Client: The target is a DUF4428 domain-containing protein from Eubacteriales, possibly just one domain of it: MSRCVKCGKELNPIDVGLSKKLINRGATEFLCKACLAEKFAVTEALLDEKVRAFRAAGCVLFPPEDKE

The starting design is an 88-residue minibinder: SVRAAIRLMDRLMKEGPPNASSMIFFLIIVAMNLSRRGVRRVIKAMIKRLKKRGMKRHVRIAKRILRGLNKLSSKKFKRFLEKLLARQ

Folding the sequences together gives this model.
């Protein structure tokens, strides 16, 4: 179970993928989406938009969502 | 502002050596918020800092981005950066 190194929040797979994409693919320490947004002085909504773009481009860090 | 963007850049570099992805993403943010002249100033400042740190690969990438800014429309430049980030 991975937790944000800054705030301690439990991380979902999107949080981990964003840290790997935007900081370091080989990272073992991660930031949650909120802390990552703070780091880059952007909104979480912008990060969500980028996740959608990475998925559309075929990035393996963000596999397609299951349709349920 | 350019000054605020450079301050953010310096803060990010202090936290650790930037990888290419974080550098490109930062420049996307800059391109969304500043004029072409402002973006150019930030990229030049970035190149100066990367050279001082001896980060030759990152300098090469930043110079390619600067050439893209000079050659491409603002819309095409932003698309160029998005594609570059996705490939990292």
């Amino acid at each position: 179970m991975s937790r944000c190194v800054k705030c301690g929040k439990e991380l979902n797979p999107i949080d981990v993928g964003l840290s790997k994409k935007l900081i370091n693919r080989g990272a073992t320490e991660f930031l949650c989406k909120a802390c990552l947004a703070e780091k880059f002085a952007v909104t979480e909504a912008l990060l969500d938009e980028k996740v959608r773009a990475f998925r559309a481009a075929g990035c393996v860090l963000f596999p397609p969502e299951d349709k349920e | 502002s350019v000054r605020a963007a450079i301050r953010l850049m310096d803060r990010l570099m202090k936290e650790g050596p930037p990888n290419a992805s974080s550098m490109i993403f930062f420049l996307i943010i800059v391109a969304m918020n500043l004029s072409r002249r402002g973006v150019r100033r930030v990229i030049k400042a970035m190149i100066k800092r990367l050279k001082k740190r001896g980060m030759k690969r990152h300098v090469r990438i930043a110079k390619r981005i600067l050439r893209g800014l000079n050659k491409l429309s603002s819309k095409k430049f932003k698309r160029f950066l998005e594609k570059l980030l996705a490939r990292q």

What does the site look like?

Consultant: The target offers a hydrophobic surface, including Leu22, Phe40, Val42, Leu46, Leu47 and Phe54, along with the charged Lys21, Lys39 and Lys50. The binder meets it with helices 1, 2 and 5 and a few loop residues. None of these binders has been made or assayed, so every structure and outcome is a prediction. Each mutant is compared with the working design, meaning the best one so far.

Client: What does p.Leu12Ser do in helix 1?

Consultant: It is predicted to be damaging. Binder Leu12 rests against target Lys39 and Phe40, and with serine there is no reliable model of the complex. A small polar side chain probably cannot cover that aromatic ring and the lysine's hydrocarbon stem. Leucine stays.

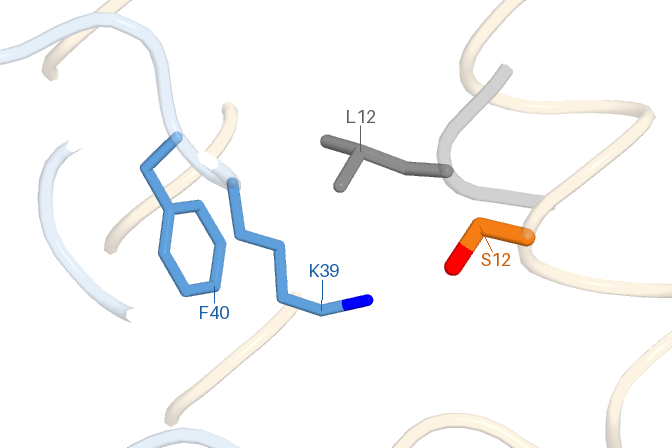
Binder p.Leu12Ser is shown with the old side chain in gray, the new one in orange, and target Lys39 and Phe40 in blue. Each close-up shows one of several predicted models, with close polar atoms joined by dashes; the text counts only contacts that most of the models share.

Client: And p.Ile29Phe, in helix 2?

Consultant: That mutant ranks worse and is set aside. Binder Ile29 sits against target Phe40 and Val42, whereas phenylalanine meets Ala41 and Val42. Binder Phe25 also picks up target Val42, but this apparently fails to offset position 29 leaving the Phe40 ring. A larger hydrophobe need not fit better.

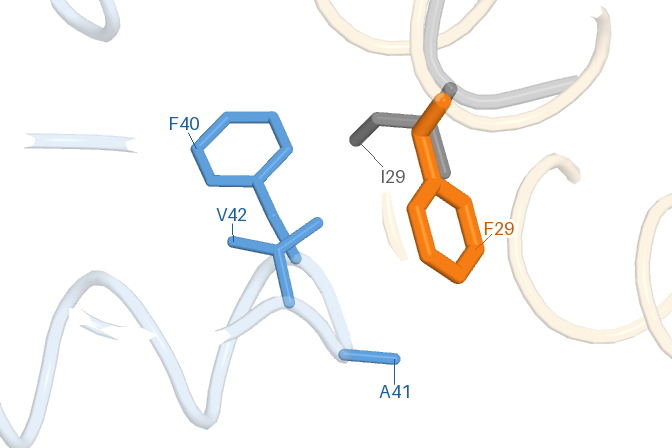
Binder p.Ile29Phe appears beside target Phe40, Ala41 and Val42.

Client: How about p.Asn33Arg, a turn further along?

Consultant: Predicted affinity is higher. Binder Asn33 has no consistent partner, while arginine hydrogen-bonds to the backbone of target Ala41. Its length presumably brings a donor to a carbonyl that asparagine cannot reach. Arg33 joins the working design.

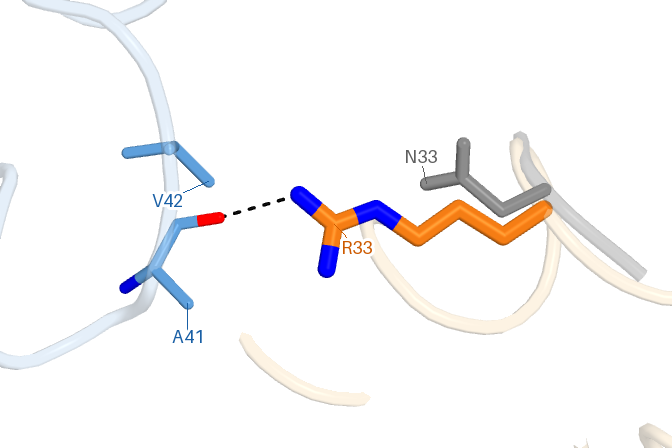
Binder p.Asn33Arg is drawn with target Ala41 and Val42.

Client: What happens with p.Phe25Tyr, also in helix 2?

Consultant: It scores below the working design, so phenylalanine remains. Binder Phe25 lies against target Leu22, Phe40 and Leu47, and tyrosine keeps these and adds Lys50. Elsewhere, binder Asn19 loses its hydrogen bond to target Ile23, and a backbone bond to target Lys21 passes from binder Ala86 to Gln88. Accommodating a hydroxyl in this greasy patch may shift the binder.

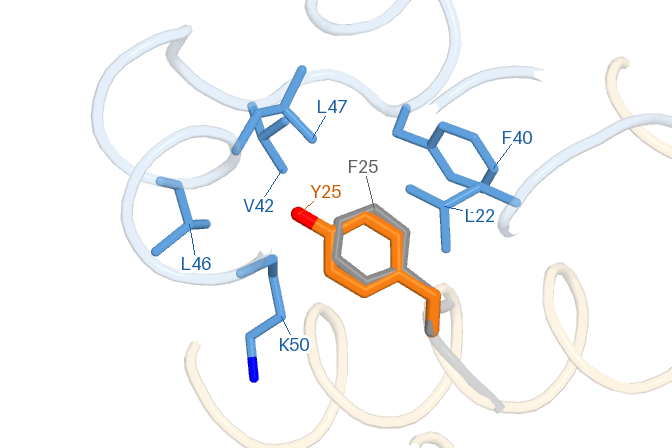
Binder p.Phe25Tyr sits among target Leu22, Phe40, Val42, Leu46, Leu47 and Lys50.

Client: What about p.Ser21Asn, earlier in that helix?

Consultant: It is predicted to be tolerated, with no real change in rank. Both side chains hydrogen-bond to the backbone of target Lys21. Asparagine also leans on target Leu22, to no evident benefit, so the binder keeps Ser21.

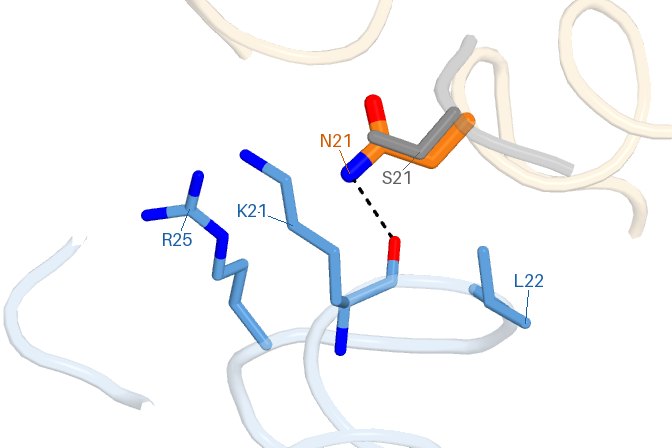
Binder p.Ser21Asn is shown near target Lys21, Leu22 and Arg25.

Client: How do p.Ser22Thr and p.Ile28Glu fare together in helix 2?

Consultant: The pair is predicted to be advantageous. Binder Thr22 retains serine's contact with target Phe40 and adds hydrogen bonds to the backbone of target Leu22, through both its hydroxyl and its own backbone. Binder Ile28 only grazes target Lys50, whereas Glu28 forms a salt bridge with it, and binder Glu82 loses its bridge to that lysine. Either substitution could account for the gain, and both are carried forward.

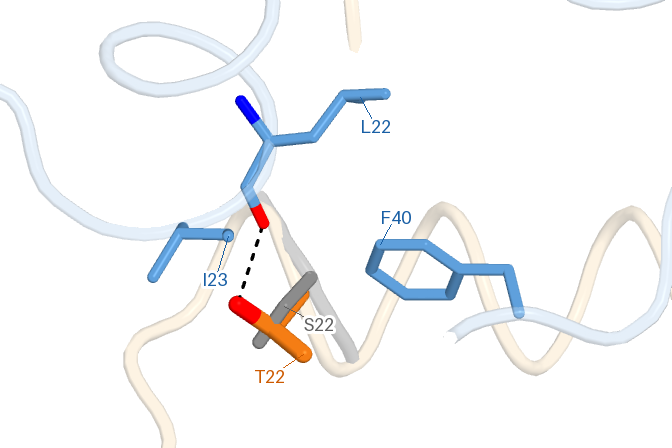
Binder p.Ser22Thr appears with target Leu22, Ile23 and Phe40.

Client: And p.Met32Trp in helix 2, combined with p.Glu82Leu in helix 5?

Consultant: This mutant ranks worse, and neither is kept. Binder Met32 covers target Leu46, but tryptophan finds no lasting contact, and binder Phe25 now reaches that leucine. Binder Glu82 brushes target Lys50 and Ala53, while Leu82 settles against Ala53. A rigid indole may fit where flexible methionine lies only with difficulty, though removing an acid near a lysine could also contribute.

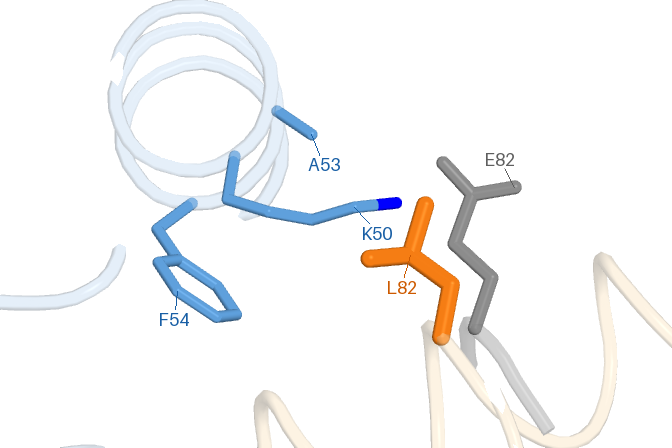
Binder p.Glu82Leu is drawn beside target Lys50, Ala53 and Phe54.

Client: What does p.Ser21Gln give?

Consultant: Predicted affinity is essentially unchanged. In the working design, binder Ser21 bonds to the backbone of target Lys21 and touches Leu22. Glutamine reaches the backbones of target Lys20 and Lys21 and lies along Lys21, but neither it nor binder Leu85 now packs against target Leu22. Gains and losses seem to cancel, and serine stays.

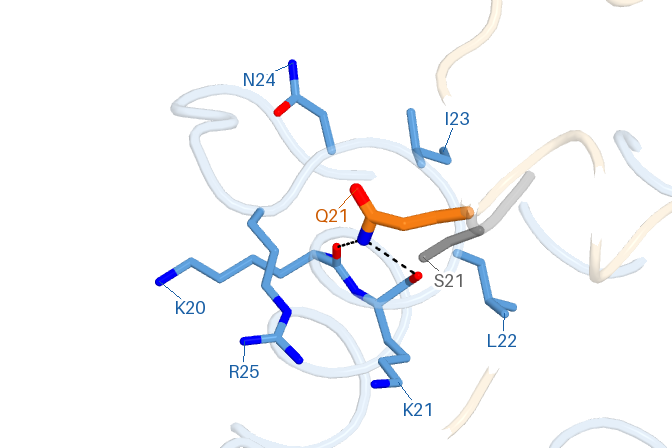
Binder p.Ser21Gln is shown along the target stretch from Lys20 to Arg25.

Client: What about p.Phe25Glu with p.Arg33Trp?

Consultant: They score far below the working design and are dropped. The binder gives up the Phe25 ring, which contacts target Leu22, Phe40, Leu47 and Lys50, as well as the Arg33 side chain that bonds to target Ala41. The mutant cannot be placed with confidence, so its contacts are unknown. Burying a carboxylate among hydrophobic residues is probably costly, but this pair cannot apportion the blame.

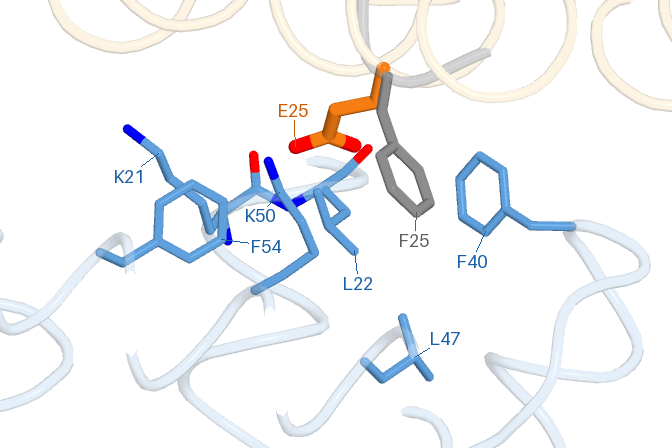
Binder p.Phe25Glu is overlaid on the earlier design's pose, with target Lys21, Leu22, Phe40, Leu47, Lys50 and Phe54.

Client: How does p.Thr22Ile compare?

Consultant: Predicted affinity is lower. Isoleucine touches target Ile23 and Phe40, but the hydrogen bonds from binder Thr22 to target Leu22 disappear. Both side chains branch at the beta carbon, which suggests that threonine's hydroxyl and compact size count for more than extra hydrophobic surface. Threonine is retained.

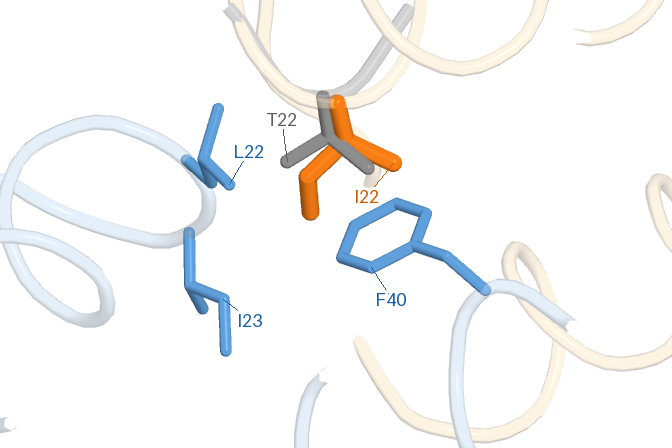
Binder p.Thr22Ile sits beside target Leu22, Ile23 and Phe40.

Client: And p.Arg11Val in helix 1, together with p.Arg33Met?

Consultant: The combination is predicted to be damaging. Binder Arg11 and Arg33 hydrogen-bond to the backbones of target Lys39 and Ala41 respectively, and neither nonpolar replacement holds a contact. Binder Phe25 gains target Leu46, while target Leu22 loses its packing with binder Ser21 and its backbone-to-backbone bond with binder Thr22. Removing the donors plausibly loosens the fit, so both arginines stay.

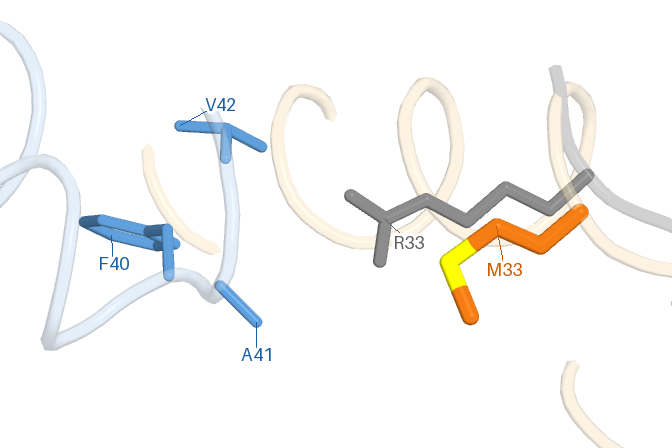
Binder p.Arg33Met appears near target Phe40, Ala41 and Val42.

Client: What comes of p.Leu12Ile plus p.Ser21Thr?

Consultant: That mutant ranks worse and is not adopted. Binder Ile12 keeps leucine's contact with target Phe40 but misses Lys39. Binder Thr21 only skims target Lys21 and Leu22, without serine's hydrogen bond, and binder Thr22 loses its backbone-to-backbone bond to target Leu22. Both substitutions add a branch close to the helix backbone, which may spoil the fit at either position.

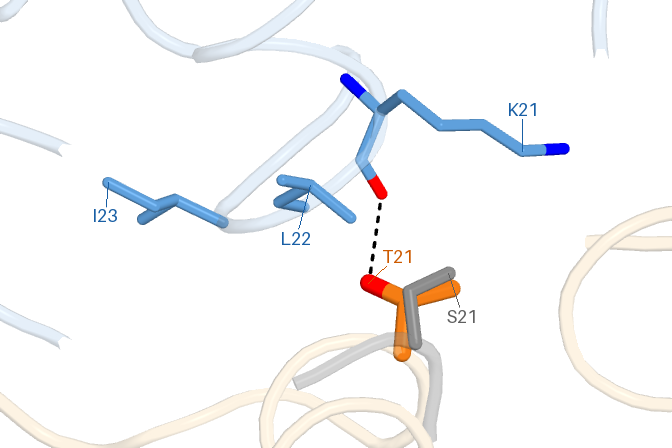
Binder p.Ser21Thr is drawn with target Lys21, Leu22 and Ile23.

Client: What about p.Phe25Ser?

Consultant: Predicted affinity is far lower, and phenylalanine stays. No dependable bound arrangement emerges. Serine is presumably too small and polar to replace a ring spanning target Leu22, Phe40, Leu47 and Lys50. Here a change at binder position 25 is enough by itself to cause a large drop.

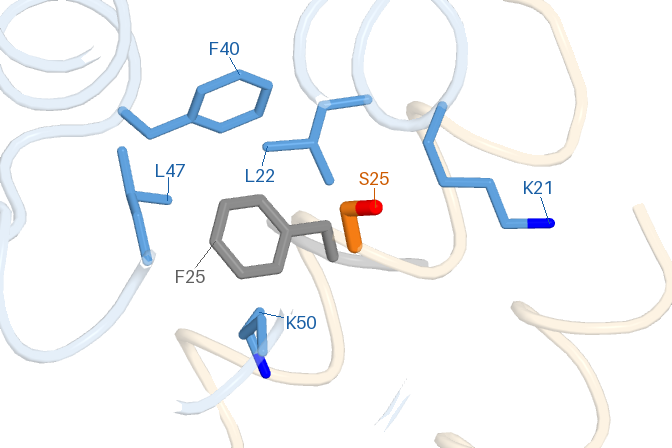
Binder p.Phe25Ser is shown among target Lys21, Leu22, Phe40, Leu47 and Lys50.

Client: And p.Arg40Lys, in the binder's helix 3?

Consultant: It scores about level with the working design. Neither residue engages the target in any sustained way, and the positive charge is conserved, so the interface probably notices little. The substitution is not carried forward.

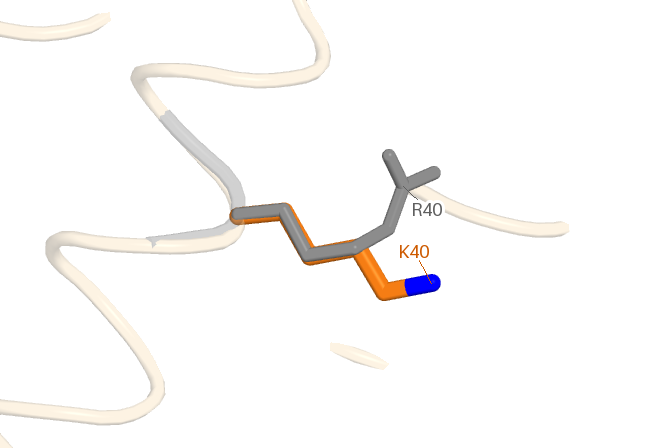
Binder p.Arg40Lys appears with no target residue close enough to draw.

Client: What does p.Arg11Gln do?

Consultant: It is predicted to be tolerated, ranking about the same. Glutamine gives up binder Arg11's hydrogen bond to the backbone of target Lys39 and makes no stable replacement, so that bond looks dispensable. This hints that p.Arg33Met is the costlier partner of p.Arg11Val, although valine could bring its own penalty in a helix. The working design keeps Arg11.

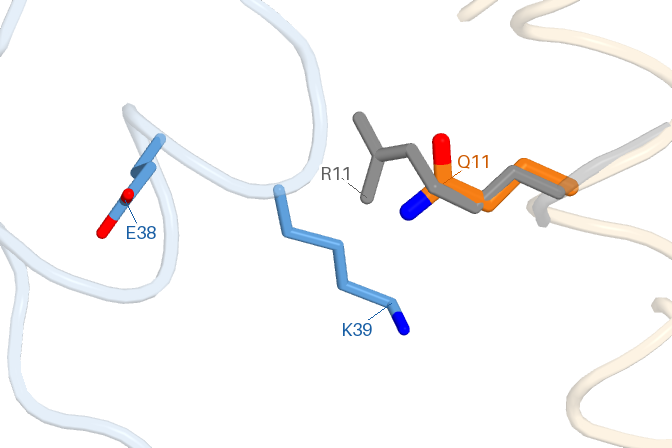
Binder p.Arg11Gln is drawn beside target Glu38 and Lys39.

Client: How does p.Phe25Leu fare?

Consultant: It ranks far worse and is discarded. Leucine still meets target Leu22 and Phe40 but falls short of Leu47 and Lys50. Target Leu22 also loses its backbone-to-backbone bond with binder Thr22 and its packing with binder Leu85. Hydrophobicity alone seems insufficient here, and the ring's reach and flat shape probably support the neighboring contacts too.

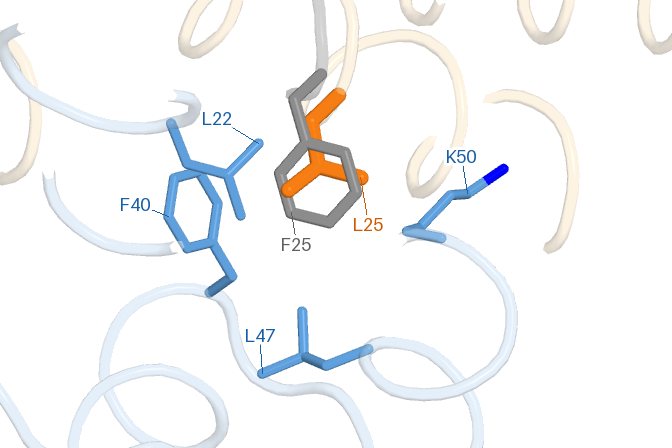
Binder p.Phe25Leu sits among target Leu22, Phe40, Leu47 and Lys50.

Client: And p.Thr22Tyr?

Consultant: That is predicted to be severely damaging, so threonine remains. Tyrosine still touches target Phe40, but the hydrogen bonds to target Leu22 vanish, as does binder Ser21's packing there. Its hydroxyl is likely too far out to stand in for threonine's, and the bulky ring may hold the backbones apart.

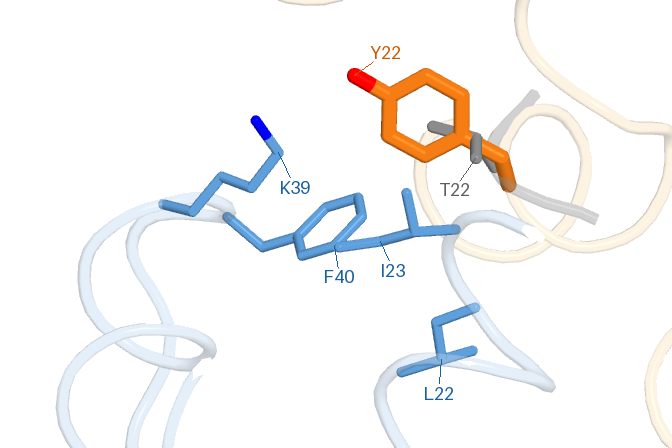
Binder p.Thr22Tyr appears with target Leu22, Ile23, Lys39 and Phe40.

Client: What about p.Leu8Tyr, in helix 1?

Consultant: It scores far below the working design. Binder Leu8 makes only glancing contact with target Lys39, Phe40 and Ala41. Tyrosine gains a hydrogen bond to the Lys39 backbone, but binder Leu12 comes off target Lys39 and Phe40, and binder Ser21 comes off target Leu22. The larger ring may act as a wedge, so light contact need not mean spare room. Leucine is kept.

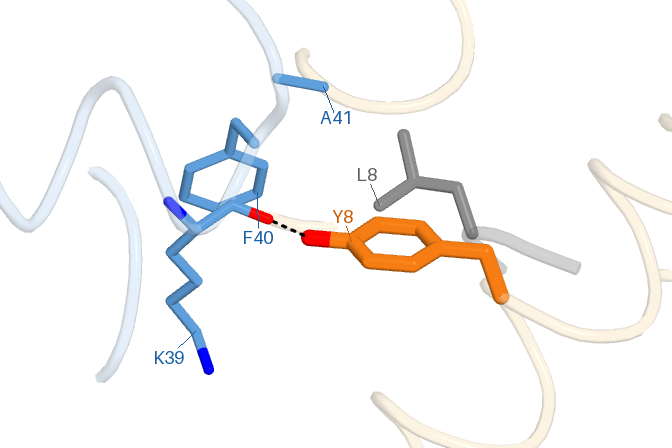
Binder p.Leu8Tyr is shown next to target Lys39, Phe40 and Ala41.

Client: What happens with p.Asn19Ser, in the loop before helix 2?

Consultant: It ranks better and enters the working design. Asparagine and serine both hydrogen-bond to the backbone of target Ile23, so the contacts do not explain the gain.

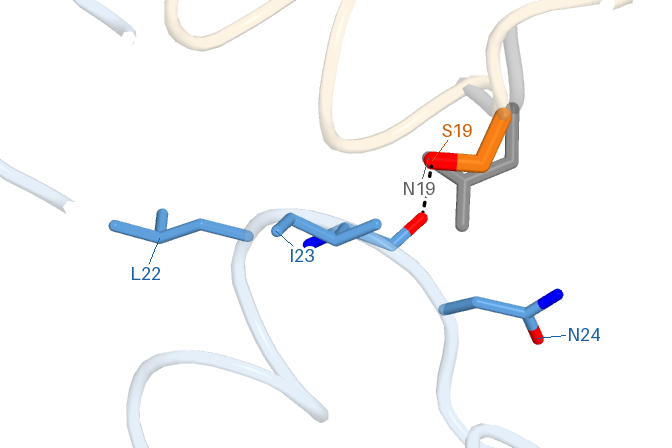
Binder p.Asn19Ser is drawn with target Leu22, Ile23 and Asn24.

Client: Which design is best overall?

Consultant: The one carrying p.Asn19Ser, p.Ser22Thr, p.Ile28Glu and p.Asn33Arg. It ranks far better than the start, and its interface is predicted with confidence. Its sequence is: SVRAAIRLMDRLMKEGPPSASTMIFFLEIVAMRLSRRGVRRVIKAMIKRLKKRGMKRHVRIAKRILRGLNKLSSKKFKRFLEKLLARQ

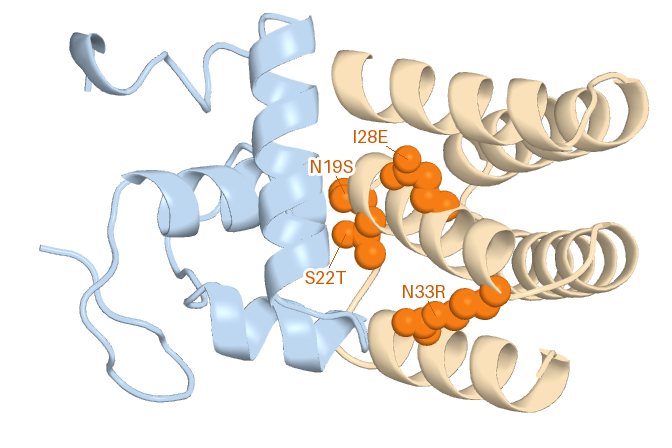
The whole final complex shows the target in pale blue and the binder in pale orange, with side chains that differ from the start as orange spheres.

Client: So what does this target want from a binder?

Consultant: The predictions favor a closely fitted hydrophobic center. Binder Phe25 spans target Leu22, Phe40, Leu47 and Lys50, and it outranks every replacement tried. Binder Leu12 and Ile29 also cover target Phe40, while binder Met32 and Leu85 extend the packing to target Leu46 and Phe54 respectively.

Around that center, they favor hydrogen bonds to the target's backbone, from small hydroxyl residues at binder Ser19 and Thr22 and a long donor at Arg33. Binder Glu28 suits target Lys50, although its benefit is seen only together with Thr22. Binder position 21 accepts serine, asparagine or glutamine, position 11 accepts glutamine, and position 40 accepts lysine.

On the binder, they argue against shrinking Phe25 or adding polarity to it, putting serine at 12, replacing Thr22 with a larger hydrophobe, and placing aromatic rings at 8, 22 or 29. An added contact tends to be favored only when the surrounding packing and backbone hydrogen bonds survive it.